# Designing a minibinder against a cyclophilin TM1367-like protein

Target sequence: MPTNLLRSRSSTGIARTPRVAEAGFPRSVLITAGRVTIRAEVLDTPTGRRLLAALPLYSTAETWGDCVHFEVPVETGRERGARINVTPGDIGFWSEHDRVIIAFGPTPISKRREIRLPSPCNMWARSVDDVSLLKAVRPGEKVSVTVAADQAATS

Starting binder sequence: QKIKKEAKEFLKFLKKKNGKQSKEDLYFKYLKFKKKFKEKYKKDKFVPEFLPIVQKSFEKLLSQ

In silico complex, binder last:
């Protein structure tokens, strides 16, 4: 399939490098759960890359104390940096059950004032919005994760 | 009814394991139960309103 020119009519020499490497790493996503939307920066981790490659994602919210989580059709292993205690704004992936998990306050298994997840989870994004807004989310509400529009439309 | 009884029996089962298994394990069992329960009764119009009540009962069990 010749492009351009001249010259080379045949060619299918394979020039793959720029196509994939220059696609750019999307840095931001929108997570909408019910009426709440949170913008988050994606971390450059294996989990972050796999989740970005699977967008858009649609799911249904579950709650657990001050924690929202939802199943996604993405599998990845637990990473060495997985954490069970987080701070508000950390966005995790619960690899044993394929769930994005966002804790913004104590869960039913938290001790003292810690924010404790059910298991060590891979951190894959950080919210730039106040995650306490997720307190309004109820179980069963629709969830979406999409690439942030500014990346596609303006830059 | 049958749906309420099934959920009540499951919560009793988890209560017996509280203190014997980790709270993470109890939560995994609850999540598996909820997924199967929703699938089994996916045509039932009361299950979506009933499940939040079951979840509150489970959360109280974990906080004891």
């Amino acid at each position: 399939m010749p492009t351009n020119l001249l010259r080379s009519r045949s060619s299918t020499g394979i020039a793959r490098t720029p196509r994939v490497a220059e696609a750019g790493f999307p840095r931001s996503v929108l997570i909408t759960a019910g009426r709440v939307t949170i913008r988050a920066e994606v971390l450059d981790t294996p989990t972050g890359r796999r989740l970005l490659a699977a967008l858009p994602l649609y799911s249904t919210a579950e709650t657990w104390g001050d924690c929202v989580h939802f199943e996604v059709p993405v599998e990845t292993g637990r990473e060495r940096g997985a954490r069970i205690n987080v701070t508000p704004g950390d966005i995790g992936f619960w690899s044993e059950h394929d769930r994005v998990i966002i804790a913004f306050g104590p869960t039913p298994i938290s001790k003292r004032r810690e924010i404790r997840l059910p298991s060590p989870c891979n951190m894959w994004a950080r919210s730039v919005d106040d995650v306490s807004l997720l307190k309004a989310v109820r179980p069963g509400e629709k969830v979406s994760v999409t690439v942030a529009a500014d990346q596609a439309a303006t830059s | 009814q049958k749906i309420k009884k099934e959920a009540k029996e499951f919560l009793k089962f988890l209560k017996k394991k509280n203190g014997k298994q980790s709270k993470e394990d109890l939560y995994f069992k609850y999540l598996k139960f909820k997924k199967k329960f929703k699938e089994k009764y996916k045509k039932d119009k009361f299950v979506p309103e009933f499940l939040p009540i079951v979840q509150k009962s489970f959360e109280k069990l974990l906080s004891q």

The target is a cyclophilin TM1367-like domain-containing protein from Hyphomicrobiales, possibly just one domain of it. The site combines strand residues, including the aromatic W64, H69 and W94 and the acidic E62 and E71, with loop residues such as P108, I109, P118 and S119. The 64-residue binder meets it with helix 2, which carries positions 23 to 35, and helix 3, which carries Q55, E59 and L62.

Every structure here is a computed prediction, and every effect is judged from that modelled interface, with nothing measured. Each trial changes the binder and is compared with the parent sequence, the best design up to that point.

## Trial 1: Y27F/F58L

The predicted effect of Y27F/F58L is negative. In the parent sequence, Y27 lies against the target's W64, W94 and P118 and hydrogen-bonds to H69, while F58 only grazes W64. The variant loses a hydroxyl at one position and a ring at the other. It cannot be placed reliably on the target, and the two losses cannot be weighed separately.

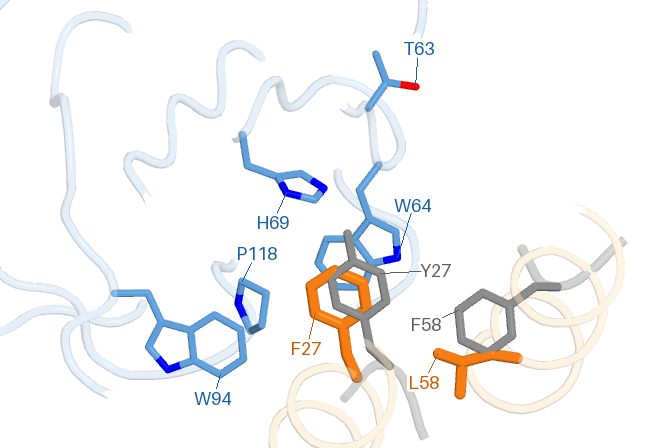
Y27F/F58L near the target's T63, W64, H69, W94 and P118, with old side chains gray, new ones orange and target residues blue. Only one of the repeated predictions is pictured each time, with dashes for its possible hydrogen bonds; only those that persist from model to model count as bonds in the text.

## Trial 2: Y27I/L31T/K34N

Y27I/L31T/K34N comes out far behind in the prediction. It removes the ring at 27, shortens the leucine that rests on the target's H69 and W94, and gives up K34's salt bridge to E62. No dependable binding arrangement emerges, perhaps because so much of helix 2's contact face changes at once.

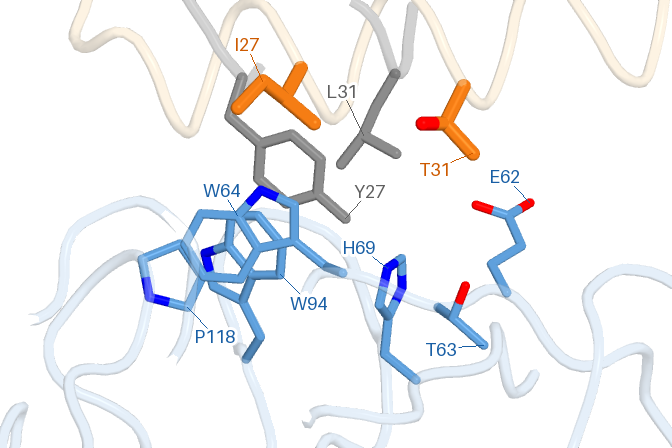
Y27I and L31T with the target's E62, W64, H69, W94 and P118.

## Trial 3: L31I/Q55L

With L31I/Q55L, the predicted effect is negative. Isoleucine changes the shape of the side chain facing the target's H69 and W94, and leucine cannot make Q55's hydrogen bond to the T63 backbone. Either could matter, but the model is too uncertain to show new contacts.

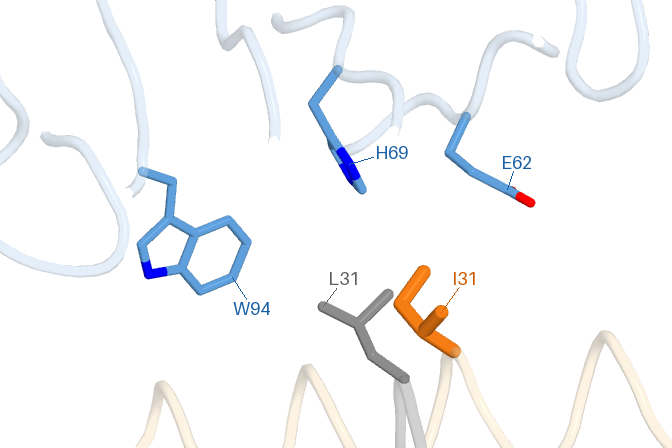
L31I beside the target's E62, H69 and W94.

## Trial 4: E24R/Y27F/F28V

E24R/Y27F/F28V comes out ahead in the prediction and becomes the parent sequence. Where E24 simply leaned on the target's P118 and S119, R24 hydrogen-bonds to the P118 backbone and to S119. F27 loses the hydrogen bond to H69 but nestles among W64, H69, W94 and P118. V28 keeps F28's contact with W94 and lets go of H97. Nearby, the binder's L31 trades H69 for R99, and K34 also ends up close to that arginine.

Arginine's hydrogen-bond donors plausibly suit the loop's backbone oxygen, though no single change can be credited. Y27F also appeared in trial 1, so its accompanying changes evidently matter.

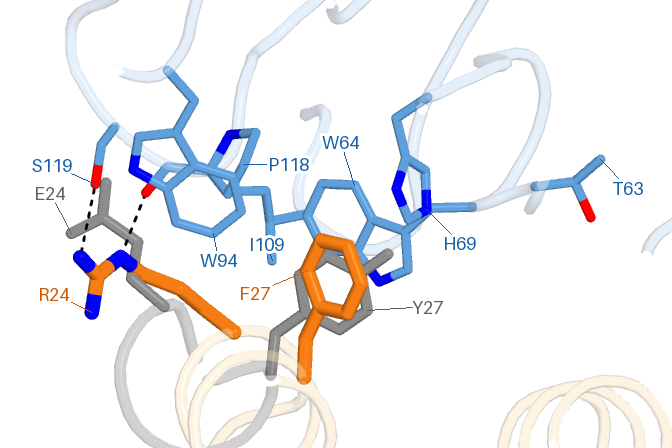
Y27F and E24R among the target's W64, H69, W94, I109, P118 and S119.

## Trial 5: R24Y/F27S

The double change R24Y/F27S falls behind in the prediction. It replaces both the arginine bonded to the target's P118 and S119 and the ring seated by W64 and W94. The binder's position becomes uncertain, as might be expected if these residues anchor helix 2.

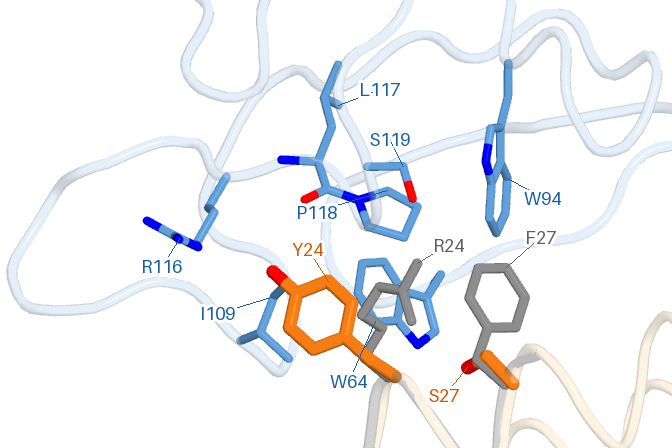
R24Y/F27S, laid onto the earlier design's pose, with the target's W64, W94, I109, P118 and S119.

## Trial 6: R24M

On its own, R24M has a strongly negative predicted effect. Methionine is long and flexible, but lacks arginine's charge and cannot donate hydrogen bonds to the target's P118 backbone or S119. The model finds no convincing placement, which suggests that arginine's polar tip matters as well as its reach.

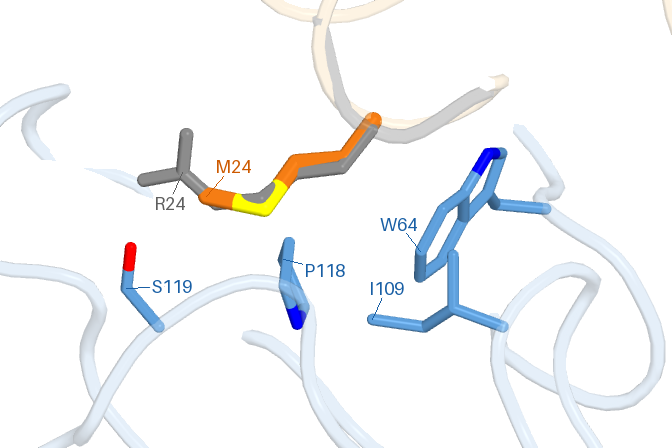
R24M, laid onto the earlier design's pose, near the target's W64, I109, P118 and S119.

## Trial 7: V28R

V28R puts the design far behind in the prediction. Valine makes a compact nonpolar contact with the target's W94, whereas the arginine variant has no trustworthy bound structure. A long, charged side chain probably fits this spot poorly. Size alone is a doubtful explanation, since the starting design accommodates phenylalanine here.

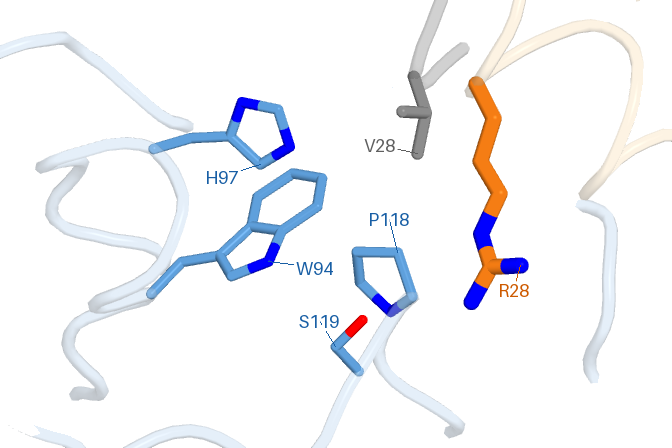
V28R with the target's W94, H97, P118 and S119.

## Trial 8: F27S

For F27S alone, the predicted effect is strongly negative. Small, polar serine cannot fill the space that phenylalanine occupies among the target's W64, H69, W94 and P118, and the complex is no longer modelled with confidence. The ring appears to be a central anchor. Why the setback is smaller alongside R24Y in trial 5 is unexplained.

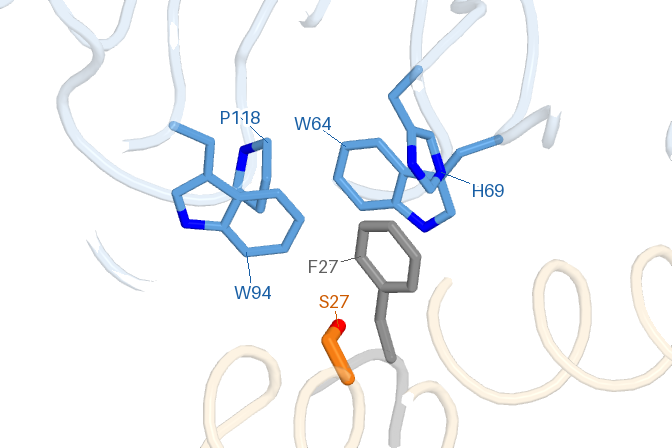
F27S amid the target's W64, H69, W94 and P118.

## Trial 9: L31V

L31V comes out behind in the prediction. Leucine spans the target's W94 and R99, while valine keeps W94, picks up H97 and loses R99. The shorter side chain probably lacks the reach to cover this patch as well.

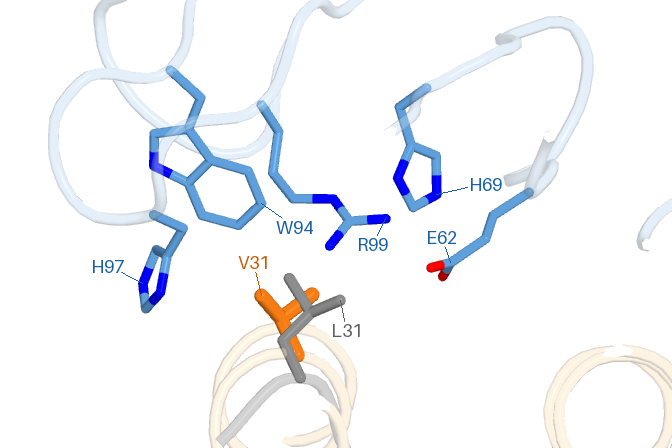
L31V facing the target's E62, H69, W94, H97 and R99.

## Trial 10: F27T/K34P/Q55M

The predicted effect of F27T/K34P/Q55M is large and negative. Threonine removes the aromatic anchor, proline ends the salt bridge to the target's E62 and may distort helix 2, and methionine replaces a glutamine now resting on P139. With no reliable complex to inspect, the lost ring is one suspect among several.

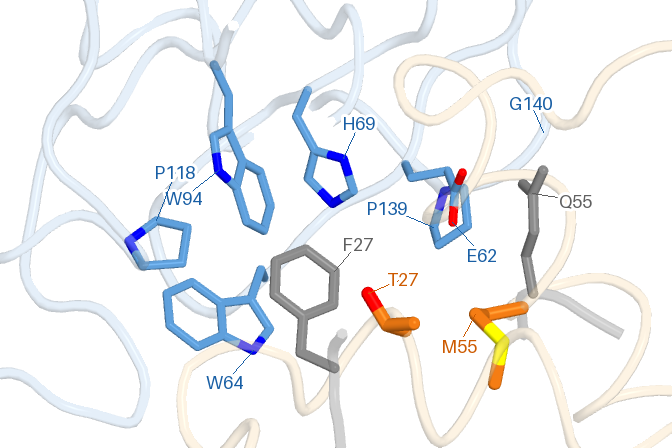
F27T and Q55M, laid onto the earlier design's pose, with the target's E62, W64, H69, W94, P118 and P139.

## Trial 11: L31I/E59D

L31I/E59D comes out about level in the prediction, so the parent sequence stays. I31 keeps the target's R99 but leaves W94. E59 had been hydrogen-bonded to T63, which the shorter D59 only brushes. These lost contacts seem to cost little together, and isoleucine, unlike valine, still reaches R99.

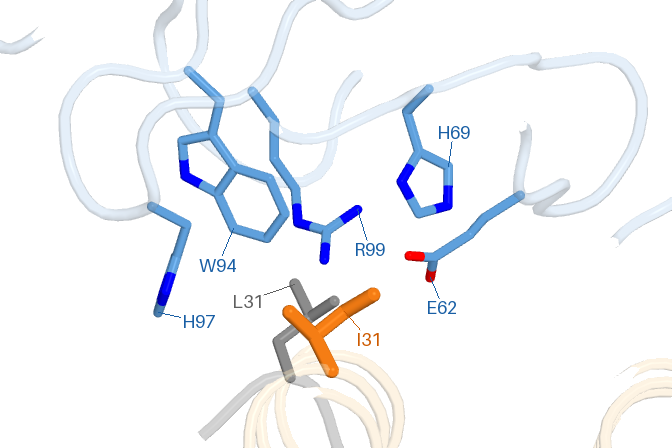
L31I next to the target's E62, H69, W94, H97 and R99.

## Trial 12: F27L/Y30D/K34E

F27L/Y30D/K34E lands far behind in the prediction, with no well-defined binding mode. Leucine keeps position 27 nonpolar but gives up the flat ring. Y30 had lightly touched the target's E62 and K34 had paired with it, and both are now acidic. Charge repulsion and poorer packing are both plausible causes.

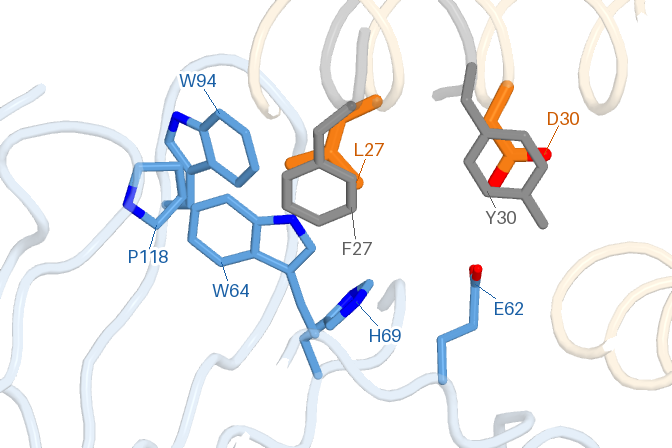
F27L and Y30D, laid onto the earlier design's pose, with the target's E62, W64, H69, W94 and P118.

## Trial 13: K34L

K34L has a positive predicted effect and is carried forward. Lysine formed a salt bridge with the target's E62 but also sat near the like-charged R99. Leucine makes only glancing contact with either. Elsewhere, the binder's Q55 gains a hydrogen bond to E62, and R24 loses its bond to S119.

Relieving the repulsion, with a residue well suited to a helix, may outweigh the lost salt bridge. A charge pair has to be judged together with its neighbours.

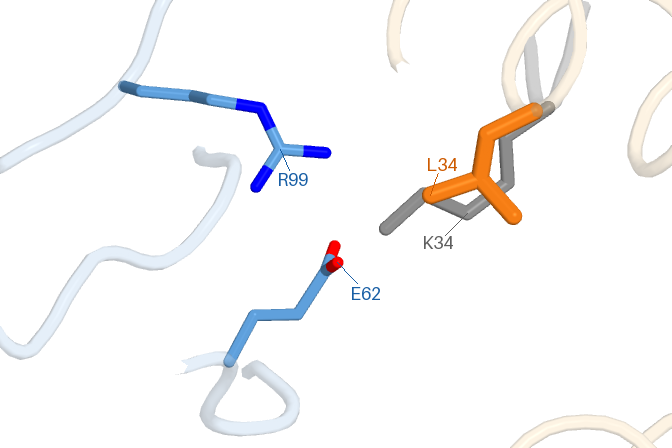
K34L by the target's E62 and R99.

## Trial 14: Q55N

Q55N comes out ahead in the prediction, giving a new parent sequence. Glutamine hydrogen-bonded to the target's E62, whereas asparagine tucks against E62 and P139 and bonds to the T63 backbone. The binder's P52 now meets P139, and E59 gains contact with W64, including a bond to its backbone. The shorter amide may let helix 3 settle closer to the strand.

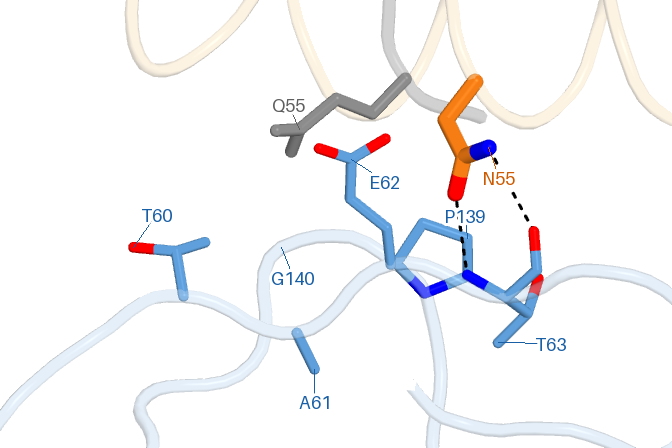
Q55N with the target's T60, A61, E62, T63, P139 and G140.

## Trial 15: K56E/E59N

The predicted effect of K56E/E59N is positive, and both changes are kept. E56 retains the lysine's contact with the target's P139 and adds a salt bridge to R138. N59 gives up glutamate's bonds to the W64 and G65 backbone and engages both the side chain and backbone of T63. An acid suits the nearby arginine, and an amide can both donate and accept hydrogen bonds, but their separate contributions are unknown.

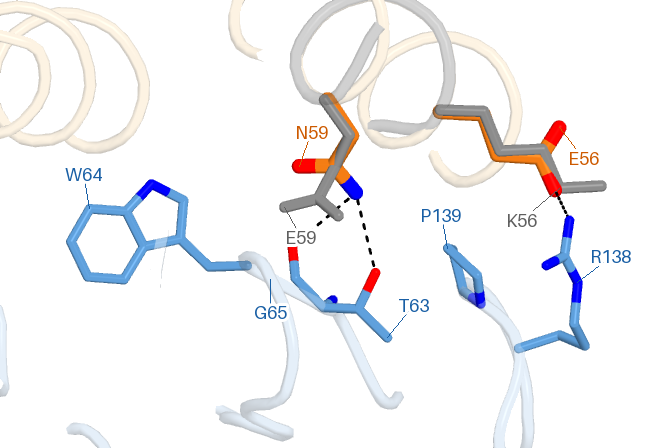
E59N and K56E with the target's T63, W64, G65, R138 and P139.

## Trial 16: P52V

P52V leaves the design far behind in the prediction. Proline fits against the target's P139 and G140, which valine scarcely reaches. The binder's N55 gains a hydrogen bond to T63, while R24 loses contact with I109. Proline's rigid ring probably provides a close fit and may also help shape this part of helix 3.

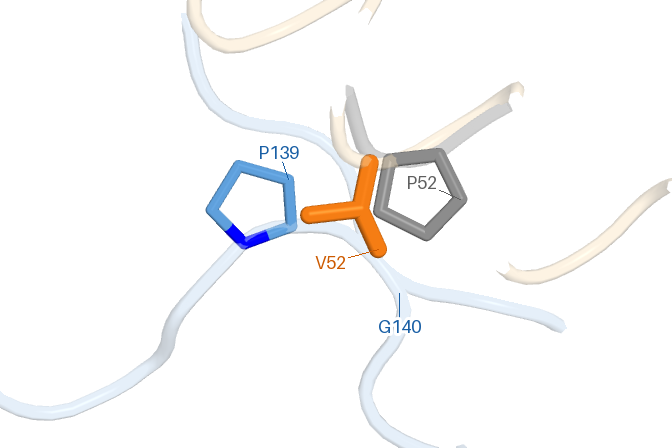
P52V opposite the target's P139 and G140.

## Trial 17: N18H

With N18H, the predicted effect is essentially neutral, and the change is not kept. Position 18 lies in a binder loop where neither asparagine nor histidine makes lasting contact with the target, which probably explains the indifference.

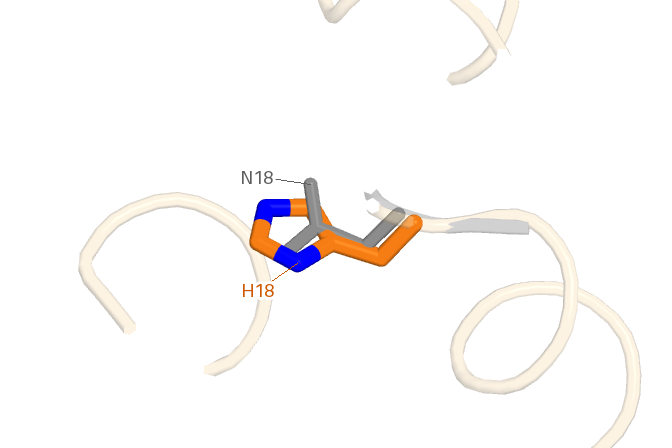
N18H, with no target residue close enough to be drawn.

## Trial 18: L62D

L62D comes out behind in the prediction. Leucine lies against the target's W64 and P108. Aspartate keeps P108 and replaces the nonpolar contact with W64 with a hydrogen bond. That bond apparently does not repay the cost of putting a charge against a hydrophobic patch.

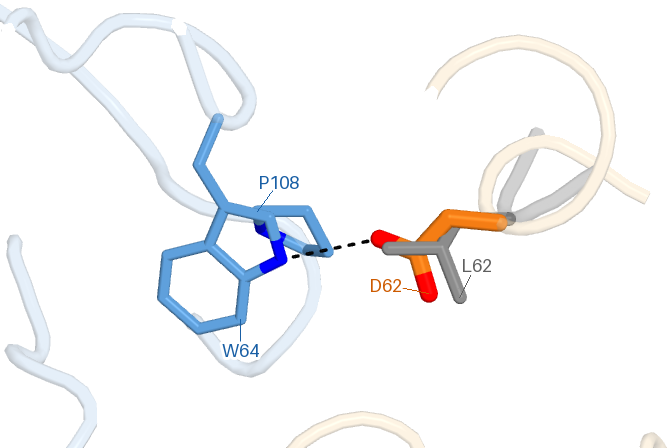
L62D against the target's W64 and P108.

## Trial 19: K29E/F46K/L62D

For K29E/F46K/L62D, the predicted effect is negative. Positions 29 and 46 make no persistent target contact before or after, and D62 again hydrogen-bonds to the target's W64 while touching P108. The result resembles trial 18, so L62D is probably enough to explain it.

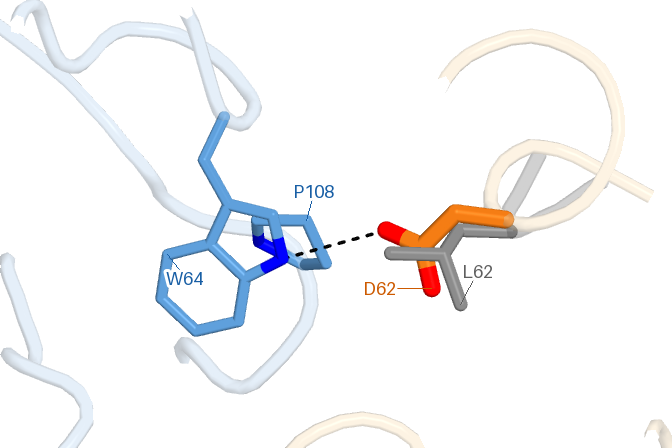
L62D in the triple variant, with the target's W64 and P108.

## What the predictions favor

The best design comes from trial 15 and carries E24R/Y27F/F28V/K34L/Q55N/K56E/E59N. It is far ahead of the start in the prediction, and its interface is modelled with confidence.

Final binder sequence: QKIKKEAKEFLKFLKKKNGKQSKRDLFVKYLKFLKKFKEKYKKDKFVPEFLPIVNESFNKLLSQ

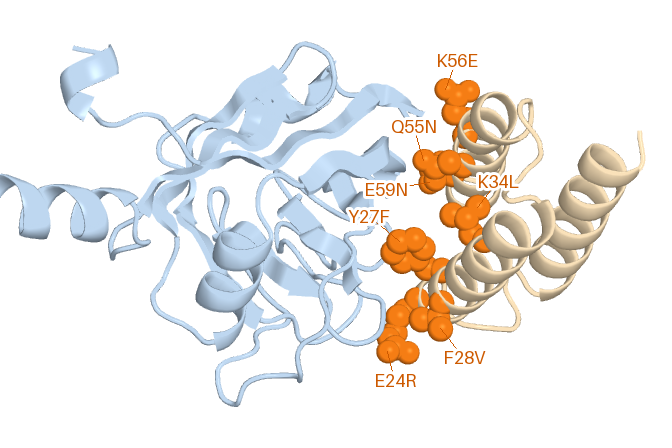
The whole final complex, with the target pale blue, the binder pale orange and side chains that differ from the start as orange spheres.

On helix 2, the predictions favor an aromatic ring at 27 among the target's W64, H69, W94 and P118, and arginine at 24 to hydrogen-bond with the P118–S119 loop. Nonpolar residues support them: valine at 28 against W94, and leucine at 31 reaching from W94 to R99. At 34, between E62 and R99, leucine is preferred to lysine. The final model also pairs the binder's K35 and K38 with E71, although neither was varied.

On helix 3, they favor proline at 52 against the target's P139 and G140, asparagine at 55 to bond with the T63 backbone, and leucine at 62 against W64 and P108. Glutamate at 56, paired with R138, and asparagine at 59, bonded to T63, are favored as a combination.

The modelled results argue against losing the ring at 27, the polar tip at 24 or the proline at 52, against shortening 31 to valine, and against charged side chains at the nonpolar contacts, such as arginine at 28 or aspartate at 62.